Shaping a nanobody against a PB1 domain-containing protein from Noctuidae

A surface that mixes charged and oily groups poses two problems at once: a binder has to cover the hydrophobic parts closely, yet compensate any polar group from which it strips water. The site considered here, on a PB1 domain-containing protein from the moth family Noctuidae, is such a surface, with a glutamate-bearing helix lying beside a strand and several loops. All structures and outcomes described below were computed, and none was measured in an experiment.

Target sequence: MPTQLVNQDNHQNDVRVKTVYNGDVMITYINHNINFEEFTQEMVAICRFMPDQVFTMKWVDEEGDPCTISTQLELDEALRLYEINRDSELTVHGVGTAAPQDGAANFHPN

Starting nanobody sequence: DVQLVESGGGLVQPGGSLRLSCAASESSFSGFAMAWYRQGPGEQRELVAVILYGGDTIYADSVKGRFTISRDNAKNMVYLLMSNLRPEDTAVYYCNRVNYGPWGQGTQVTVSS

Structure prediction before any mutation:
């Protein structure tokens, strides 16, 4: 019997986000009204980027092309197209670079 | 201003349970992933558990199966239910937004026979 997510105090019909990082995939849900700071903070949590780590987030458009999400305007556009195209999910790639102090994010899934 | 008030810590015997609470300001809480961290004597602060805005959870390996993070968005509260506690869980526990700077006072958990 699969355990259904207990109601997360969030809305039904949230945006389904498929986050891809370092060969791993995680499915999460975000509110369609999320702002860039909130979105970035969730991506940091999912990808486990270190506080000092430089990283990029990219979403994949309907043609399969990566598009950067680095500003509020870019996030707004991604979510607008998700809604207009009636997409089943928003695919986001986290791309981290080595931190300047040689503290590269090293995820050990367990 | 970000304000975070942790509570619920105490002295407990190995195998015991505690429930930690975190009261957060609206500006610290709404829309954000929240986390519990801990810092043991002489240790760096480490991430223990995360709960995302949508309710999905992520745990450190050392606490999986023993700790449960939850949130009540209507009350701006985050909780950590700790079960089967071990002496190595002894630490000051802090709640915060993930990767955010200002910290509360924390709540001390001491697991000792």
């Amino acid at each position: 019997m699969p355990t259904q997510l207990v109601n997360q105090d969030n809305h039904q019909n949230d945006v389904r986000v498929k986050t891809v990082y370092n060969g791993d995939v995680m499915i999460t849900y975000i509110n369609h009204n999320i702002n860039f700071e909130e979105f970035t903070q969730e991506m940091v949590a999912i990808c486990r980027f270190m506080p000092d780590q430089v990283f990029t987030m990219k979403w994949v458009d309907e043609e399969g092309d990566p598009c950067t999400i680095s500003t509020q305007l870019e996030l707004d556009e991604a979510l607008r197209l998700y809604e207009i195209n009636r997409d089943s999910e928003l695919t986001v790639h986290g791309v981290g670079t080595a931190a300047p102090q040689d503290g590269a994010a090293n995820f050990h899934p367990n | 201003d970000v304000q975070l008030v942790e509570s619920g810590g105490g002295l407990v015997q190995p195998g015991g349970s505690l429930r930690l609470s975190c009261a957060a300001s609206e500006s610290s809480f709404s829309g954000f992933a929240m986390a519990w961290y801990r810092q043991g004597p002489g240790e760096q602060r480490e991430l223990v558990a995360v709960i995302l805005y949508g309710g999905d959870t992520i745990y450190a390996d050392s606490v999986k199966g023993r700790f449960t993070i939850s949130r009540d968005n209507a009350k701006n509260m985050v909780y950590l239910l700790m079960s089967n506690l071990r002496p190595e869980d002894t630490a000051v526990y802090y709640c915060n937004r993930v990767n955010y700077g200002p910290w509360g006072q924390g709540t001390q958990v001491t697991v000792s026979s």

Residues are numbered sequentially along each chain, without an antibody numbering scheme. Every change was made in the 113-residue binder, and each trial was compared with the working design, meaning the best design up to that point. At the outset this was the starting nanobody, which the model could not place reliably on the target.

Trial 1, G31R+F32V, was predicted to be beneficial and became the working design. With these changes in CDR1, the first binding loop, the nanobody took up a defined position. Its R31 formed a salt bridge with E38 on the target helix and rested against target N31, while V32 also met target E38. A charge pair could plausibly have anchored the loop, but the two changes came together and neither could be credited alone.

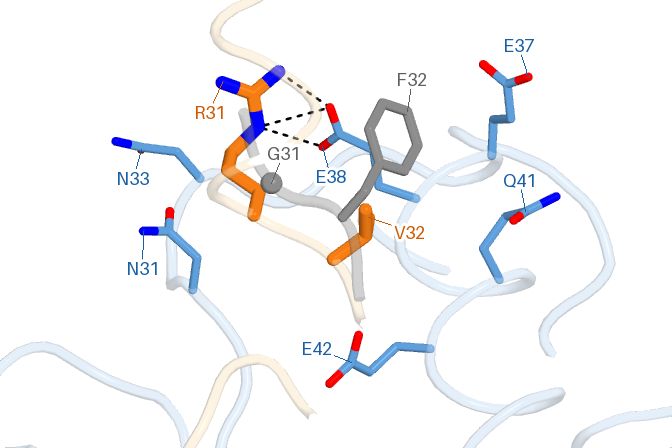
G31R+F32V near target N31 and E38, with old side chains in gray, new ones in orange and target residues in blue. In every panel, a dashed line is a polar contact in that particular model; the discussion ignores those that don't recur across predictions.

Trial 2, Y53F, underperformed in silico and was dropped. In CDR2, binder Y53 had hydrogen-bonded to target D14 and N31 while lying against target Y29 and I30. Phenylalanine keeps the ring and lacks only the hydroxyl, yet the variant had no dependable binding position. This suggested that the polar tip of the tyrosine mattered in addition to its bulk.

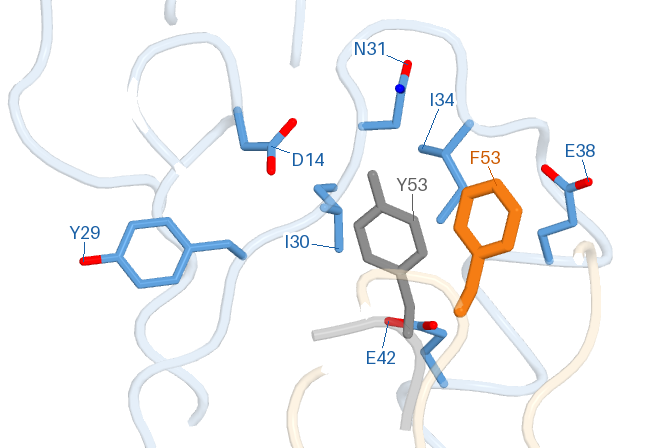
Y53F among target D14, Y29, I30 and N31.

In trial 3, L52E+R97K was predicted to be strongly deleterious. Binder L52 had sat against the nonpolar target residues A45 and I46, whereas R97 in CDR3 had only grazed the helix. The variant could no longer be placed with confidence and was discarded. A carboxylate on a hydrophobic patch, close to target E42, was the likelier culprit, although this trial did not separate the changes.

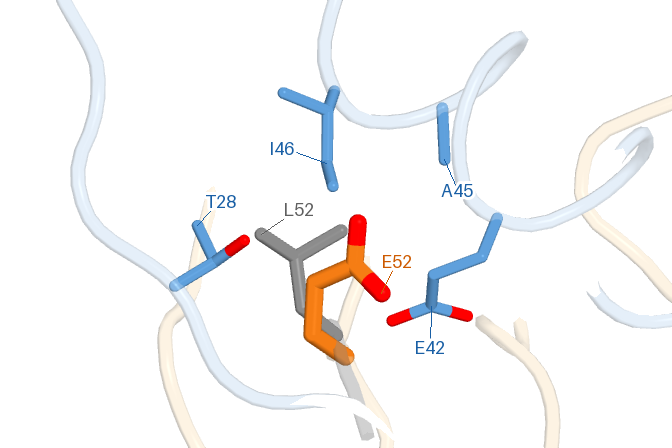
L52E laid onto the earlier design's pose, beside target T28, E42, A45 and I46.

Trial 4 combined R31F+V32L+N99D, and the result was far less likely to bind, by the model. The changes removed the arginine that had paired with target E38, enlarged its neighbour, and put a charge where binder N99 had touched target P51. No reliable arrangement remained to show which did the harm, and none was kept.

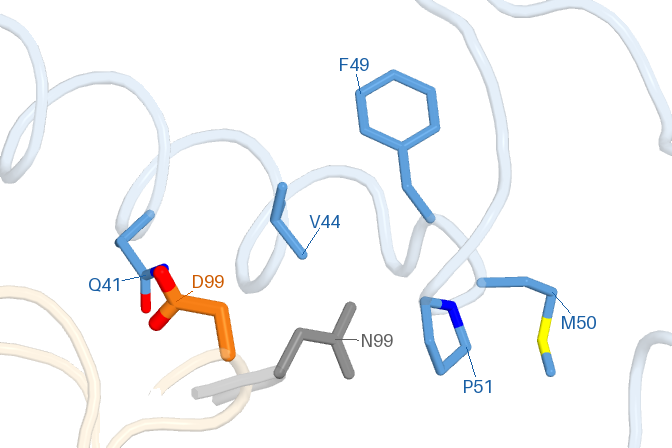
N99D from the triple variant, laid onto the earlier design's pose near target V44, F49 and P51.

Trial 5 made N99D alone, which was predicted to destabilize the complex severely. The contact between this CDR3 asparagine and target P51 gave way to an uncertain placement of the whole binder. Since aspartate has almost the same shape as asparagine, its charge or its lack of a side-chain hydrogen-bond donor was presumably responsible in this sequence background. The working design stayed as it was.

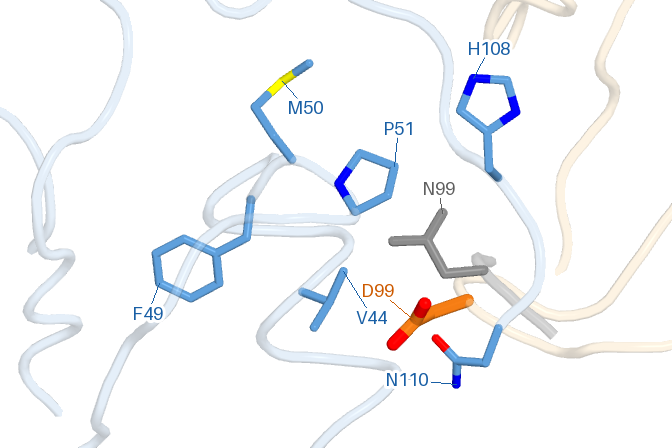
N99D with target V44, F49, M50 and P51.

Trial 6, D56E, was predicted to be neutral and was not adopted. Binder D56 had only skimmed I27 and T28 on the target strand, and the longer glutamate settled against T28. The binder also shifted, bringing its L52 onto target T28 and its I58 onto target M26. In exchange, binder R31, L52 and Y53 lost their packing with target N31, A45 and Y29, respectively, so gains and losses may have cancelled.

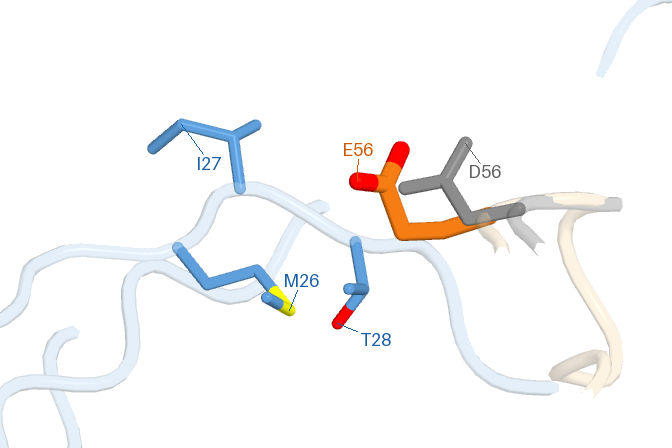
D56E alongside target M26, I27 and T28.

With V32F+G54A+D56E in trial 7, the modelled interface improved, and this became the working design. Where valine had met only target E38, the restored F32 spread across target E37, E38 and Q41, whose side-chain carbons can support a ring despite their polar ends. Binder A54 rested on target Y29, which glycine had hardly reached, and E56 lay against target T28 and hydrogen-bonded to the backbone of Y29.

The binder shifted as well. Its R97 gained a salt bridge with target E37, its I58 reached target M26, and its L52 traded target A45 for E42. Binder R31 left target N31, and binder A33 lost a backbone hydrogen bond to target E42. A closer fit across both helix and strand was a reasonable explanation, but the credit belonged to the three changes together.

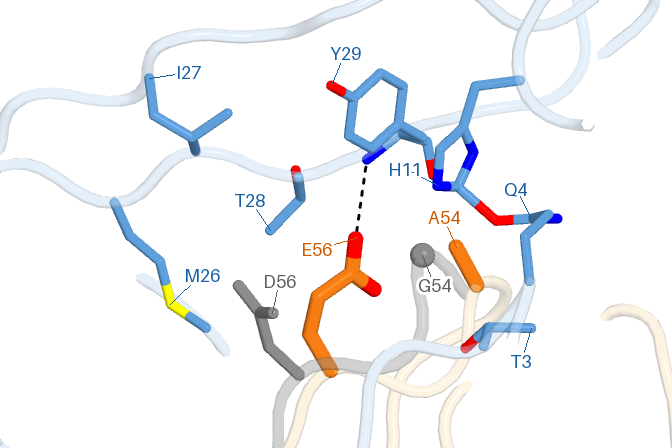
D56E and G54A near target H11, I27, T28 and Y29.

Trial 8, R31K+Y59I, was predicted to be deleterious and was set aside. Binder K31 still touched target E38 but did not form the salt bridge, while position 59 lost only a faint contact with target F107. A new backbone hydrogen bond from binder A33 to target Q41 did not make up the difference. Lysine may have lacked the reach and the broad hydrogen-bonding head of arginine, though Y59I could have contributed.

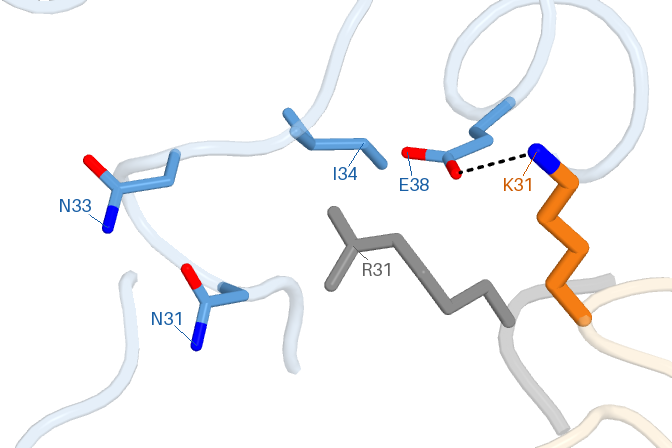
R31K beside target N31, N33, I34 and E38.

R97K, in trial 9, performed about as well as the working design in silico. The salt bridge from binder R97 to target E37 disappeared, leaving lysine only loosely near E37 and Q41. Elsewhere, binder V98 gained contact with target V44 and N99 lost contact with target P51. This salt bridge thus appeared dispensable, as can happen when water competes well for both charges. Arginine was retained.

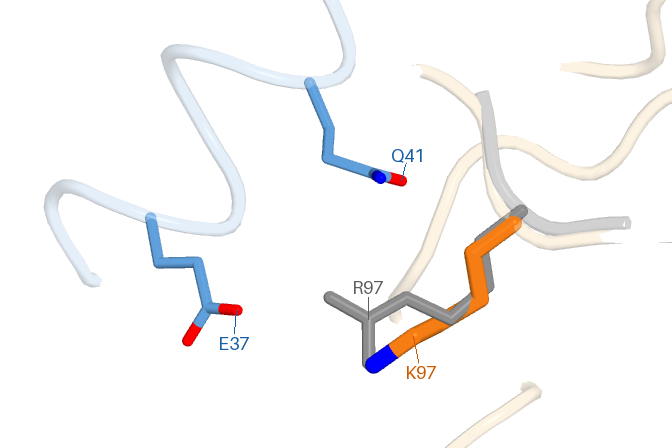
R97K facing target E37 and Q41.

Trial 10, L52S, made binding much less likely, by the model, and was rejected. Binder L52 had been lodged among target T28, E42 and I46, spanning strand and helix, and with serine the complex had no trustworthy arrangement. A small polar side chain probably could not fill that space or cover the hydrophobic I46.

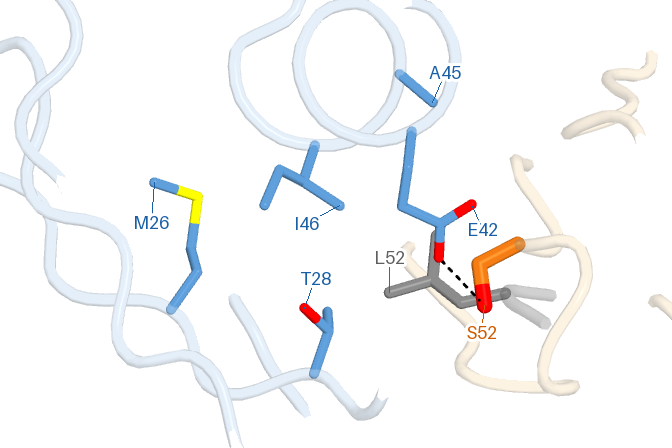
L52S amid target T28, E42, A45 and I46.

The pair R31S+E56D underperformed in silico in trial 11. Binder S31 scarcely reached target E38, so the salt bridge was gone, and D56 gave up both the packing on target T28 and the hydrogen bond to the Y29 backbone. Binder Y53 also lost its contact with target I30 and its hydrogen bond to N31. Shortening both side chains seemed to loosen a wider part of the interface, and neither change was carried forward.

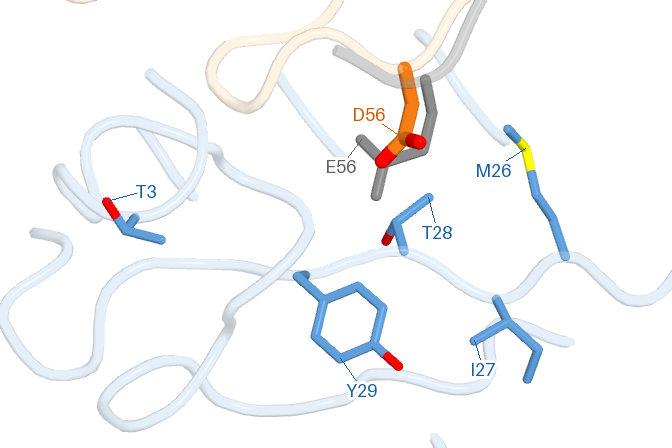
E56D next to target I27, T28 and Y29.

Trial 12, F32I, left the predicted stability of the complex essentially unchanged. Isoleucine kept the contacts with target E38 and Q41 but not E37. Binder R31, A33 and Y53 regained contacts with target N31, E42 and Y29, respectively, while L52 came off target E42 and E56 lost its hold on the strand. Position 32 apparently accepted more than one hydrophobic shape, with the surrounding residues adjusting. The working design kept F32.

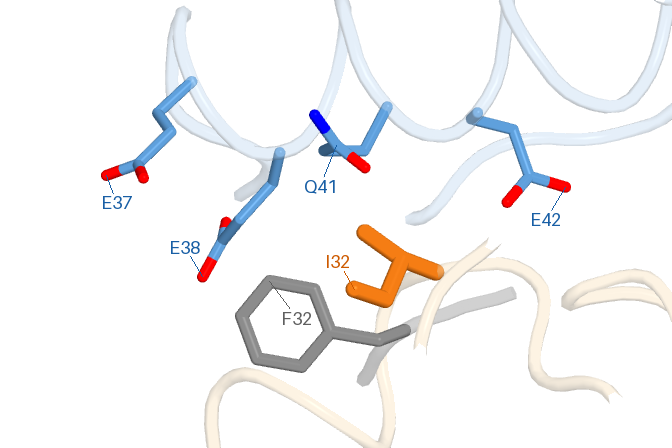
F32I against target E37, E38, Q41 and E42.

In trial 13, R31Y was predicted to destabilize the complex and was not kept. Tyrosine lay against target N31 and E38 but could not replace the salt bridge to E38. Because this change stood alone, it supported what the lysine and serine variants had suggested: touching E38 from this position was worth less than pairing with its charge.

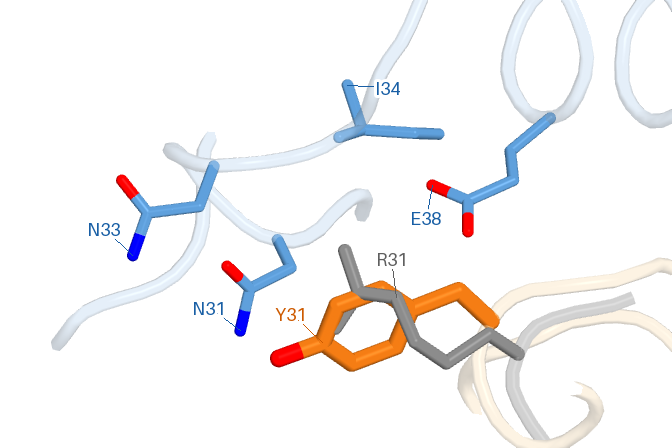
R31Y with target N31, N33, I34 and E38.

Y59M was predicted to be neutral in trial 14, so tyrosine stayed. Binder Y59 had merely brushed target F107, and methionine found no lasting partner, although binder A33 and V98 gained contacts with target Q41. This tolerance suited a position at the rim of the interface, and it hinted that R31K had been the costlier change in trial 8.

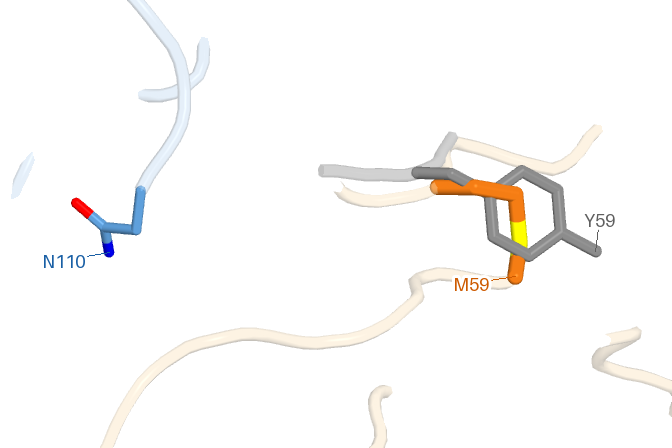
Y59M near target N110.

Trial 15, M34R, outperformed the working design in silico and replaced it. Neither methionine nor arginine at this CDR1 position made a persistent contact with the target. The gains appeared in CDR3, where binder R97 settled against target Q41 and V98 against target V44. An indirect effect on loop shape was possible, but the contacts did not establish a cause.

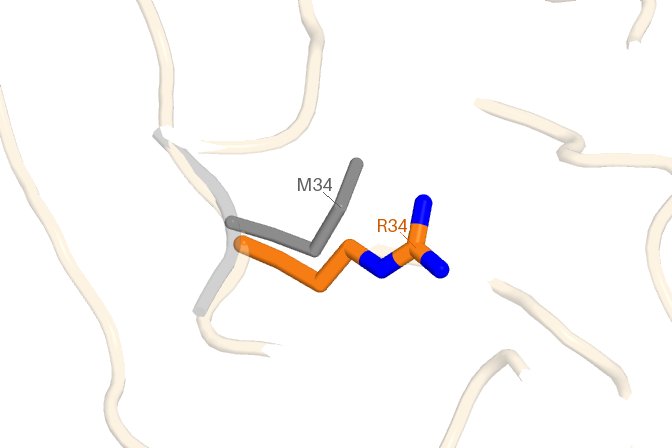
M34R in the binder, with no target residue close enough to be drawn.

With L52R in trial 16, the modelled interface deteriorated sharply. The leucine's contacts with target T28, E42 and I46 were replaced by no credible binding position, and the change was discarded. Although target E42 offered an opposite charge, the space was probably too confined and too nonpolar for arginine.

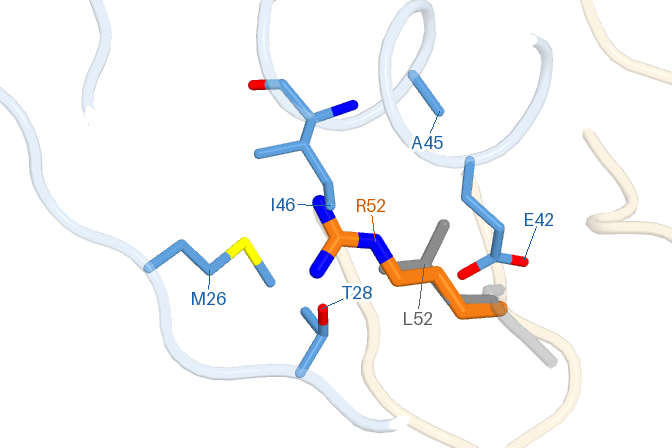
L52R laid onto the earlier design's pose, among target T28, E42, A45 and I46.

Trial 17, L52I, was predicted to be highly deleterious, and leucine was again retained. Isoleucine matches leucine in size and is similarly hydrophobic, yet the model could not seat this variant reliably. It branches one carbon closer to the backbone, which may have spoiled the fit among target T28, E42 and I46. Together with the glutamate, serine and arginine variants, this implied a need for leucine's particular shape.

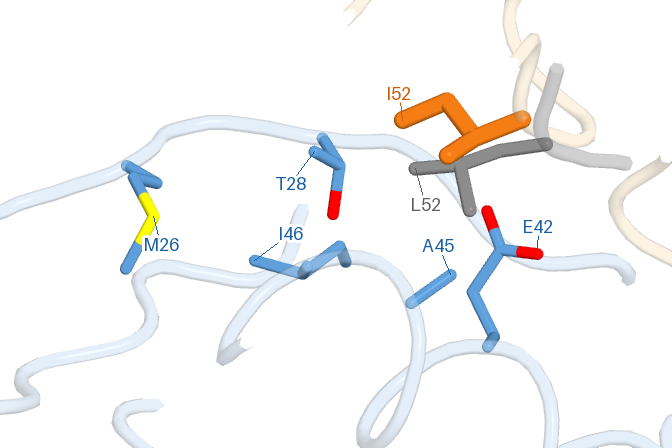
L52I beside target T28, E42, A45 and I46.

Trial 18 repeated N99D, which this time was predicted to stabilize the complex and entered the working design. Binder N99 had touched target V44 and P51 and hydrogen-bonded to the backbone of target F49. Aspartate made only glancing contacts with target Q41, V44 and P51, while binder I58 gained a contact with target A45. These contacts did not readily explain the gain. The same change had been strongly unfavorable in trial 5, before V32F+G54A+D56E and M34R were present, so its effect evidently depended on the rest of the sequence.

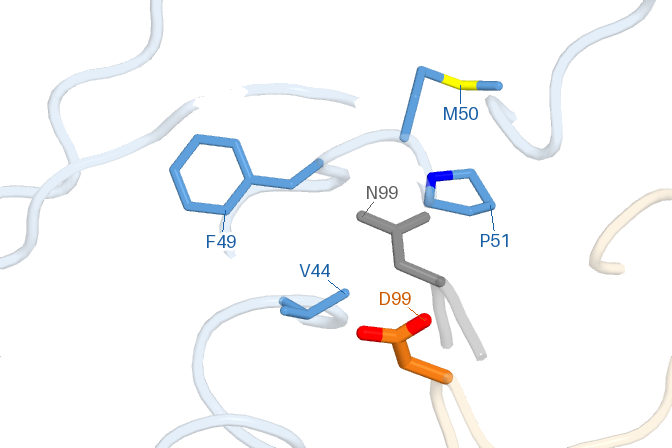
N99D near target V44, F49, M50 and P51.

In trial 19, S28T+Y100S underperformed by a wide margin in silico and was dropped. Binder position 28 had no stable contact before or after, and serine at 100 lost only the tyrosine's light touch on target E37 and Q41. The binder nevertheless moved on the target. One of the original residues may have supported a loop, but direct contacts did not account for so large a loss.

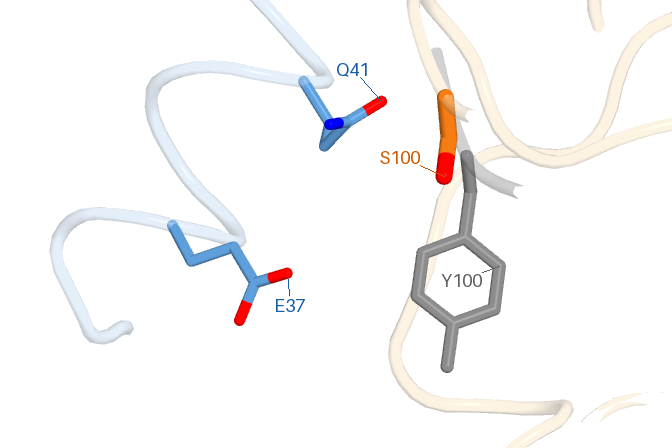
Y100S with target E37 and Q41.

The best design overall was the one from trial 18. It differed from the start by G31R+M34R+G54A+D56E+N99D, position 32 having returned to phenylalanine. Its interface was predicted with confidence, and by the model it was far more likely to bind than the starting nanobody.

Final sequence: DVQLVESGGGLVQPGGSLRLSCAASESSFSRFARAWYRQGPGEQRELVAVILYAGETIYADSVKGRFTISRDNAKNMVYLLMSNLRPEDTAVYYCNRVDYGPWGQGTQVTVSS

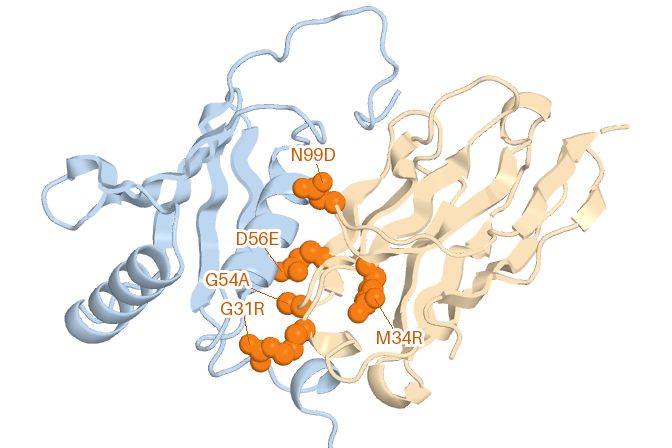
The whole final complex, with the target in pale blue, the binder in pale orange and the side chains that differ from the start as orange spheres.

For this target, the predictions favored a binder that spanned the helix and the strand, with CDR2 at the centre. They called for leucine at binder position 52, against target T28, E42 and I46, and tyrosine at 53, hydrogen-bonding to target D14 and N31. In CDR1 they preferred arginine at 31, paired with target E38, beside a hydrophobic residue at 32, where phenylalanine and isoleucine did about equally well. Binder A54 and E56, favored as part of a combination, lined the strand at target T28 and Y29.

Around that core, binder V50, I58 and V98 covered the nonpolar patch of target M26, V44, A45 and I46, and binder framework residues Y37 and L47 met target F107, though none of these was varied. Binder position 97 tolerated lysine and 59 tolerated methionine. Arginine at 34 was favored without any steady target contact, and aspartate at 99 only in the later background. The predictions argued against charged, small or differently branched residues at 52, against removing the hydroxyl at 53 or the salt bridge at 31, and against assuming that loop residues such as binder S28 and Y100 were free to change because they made so little contact with the target.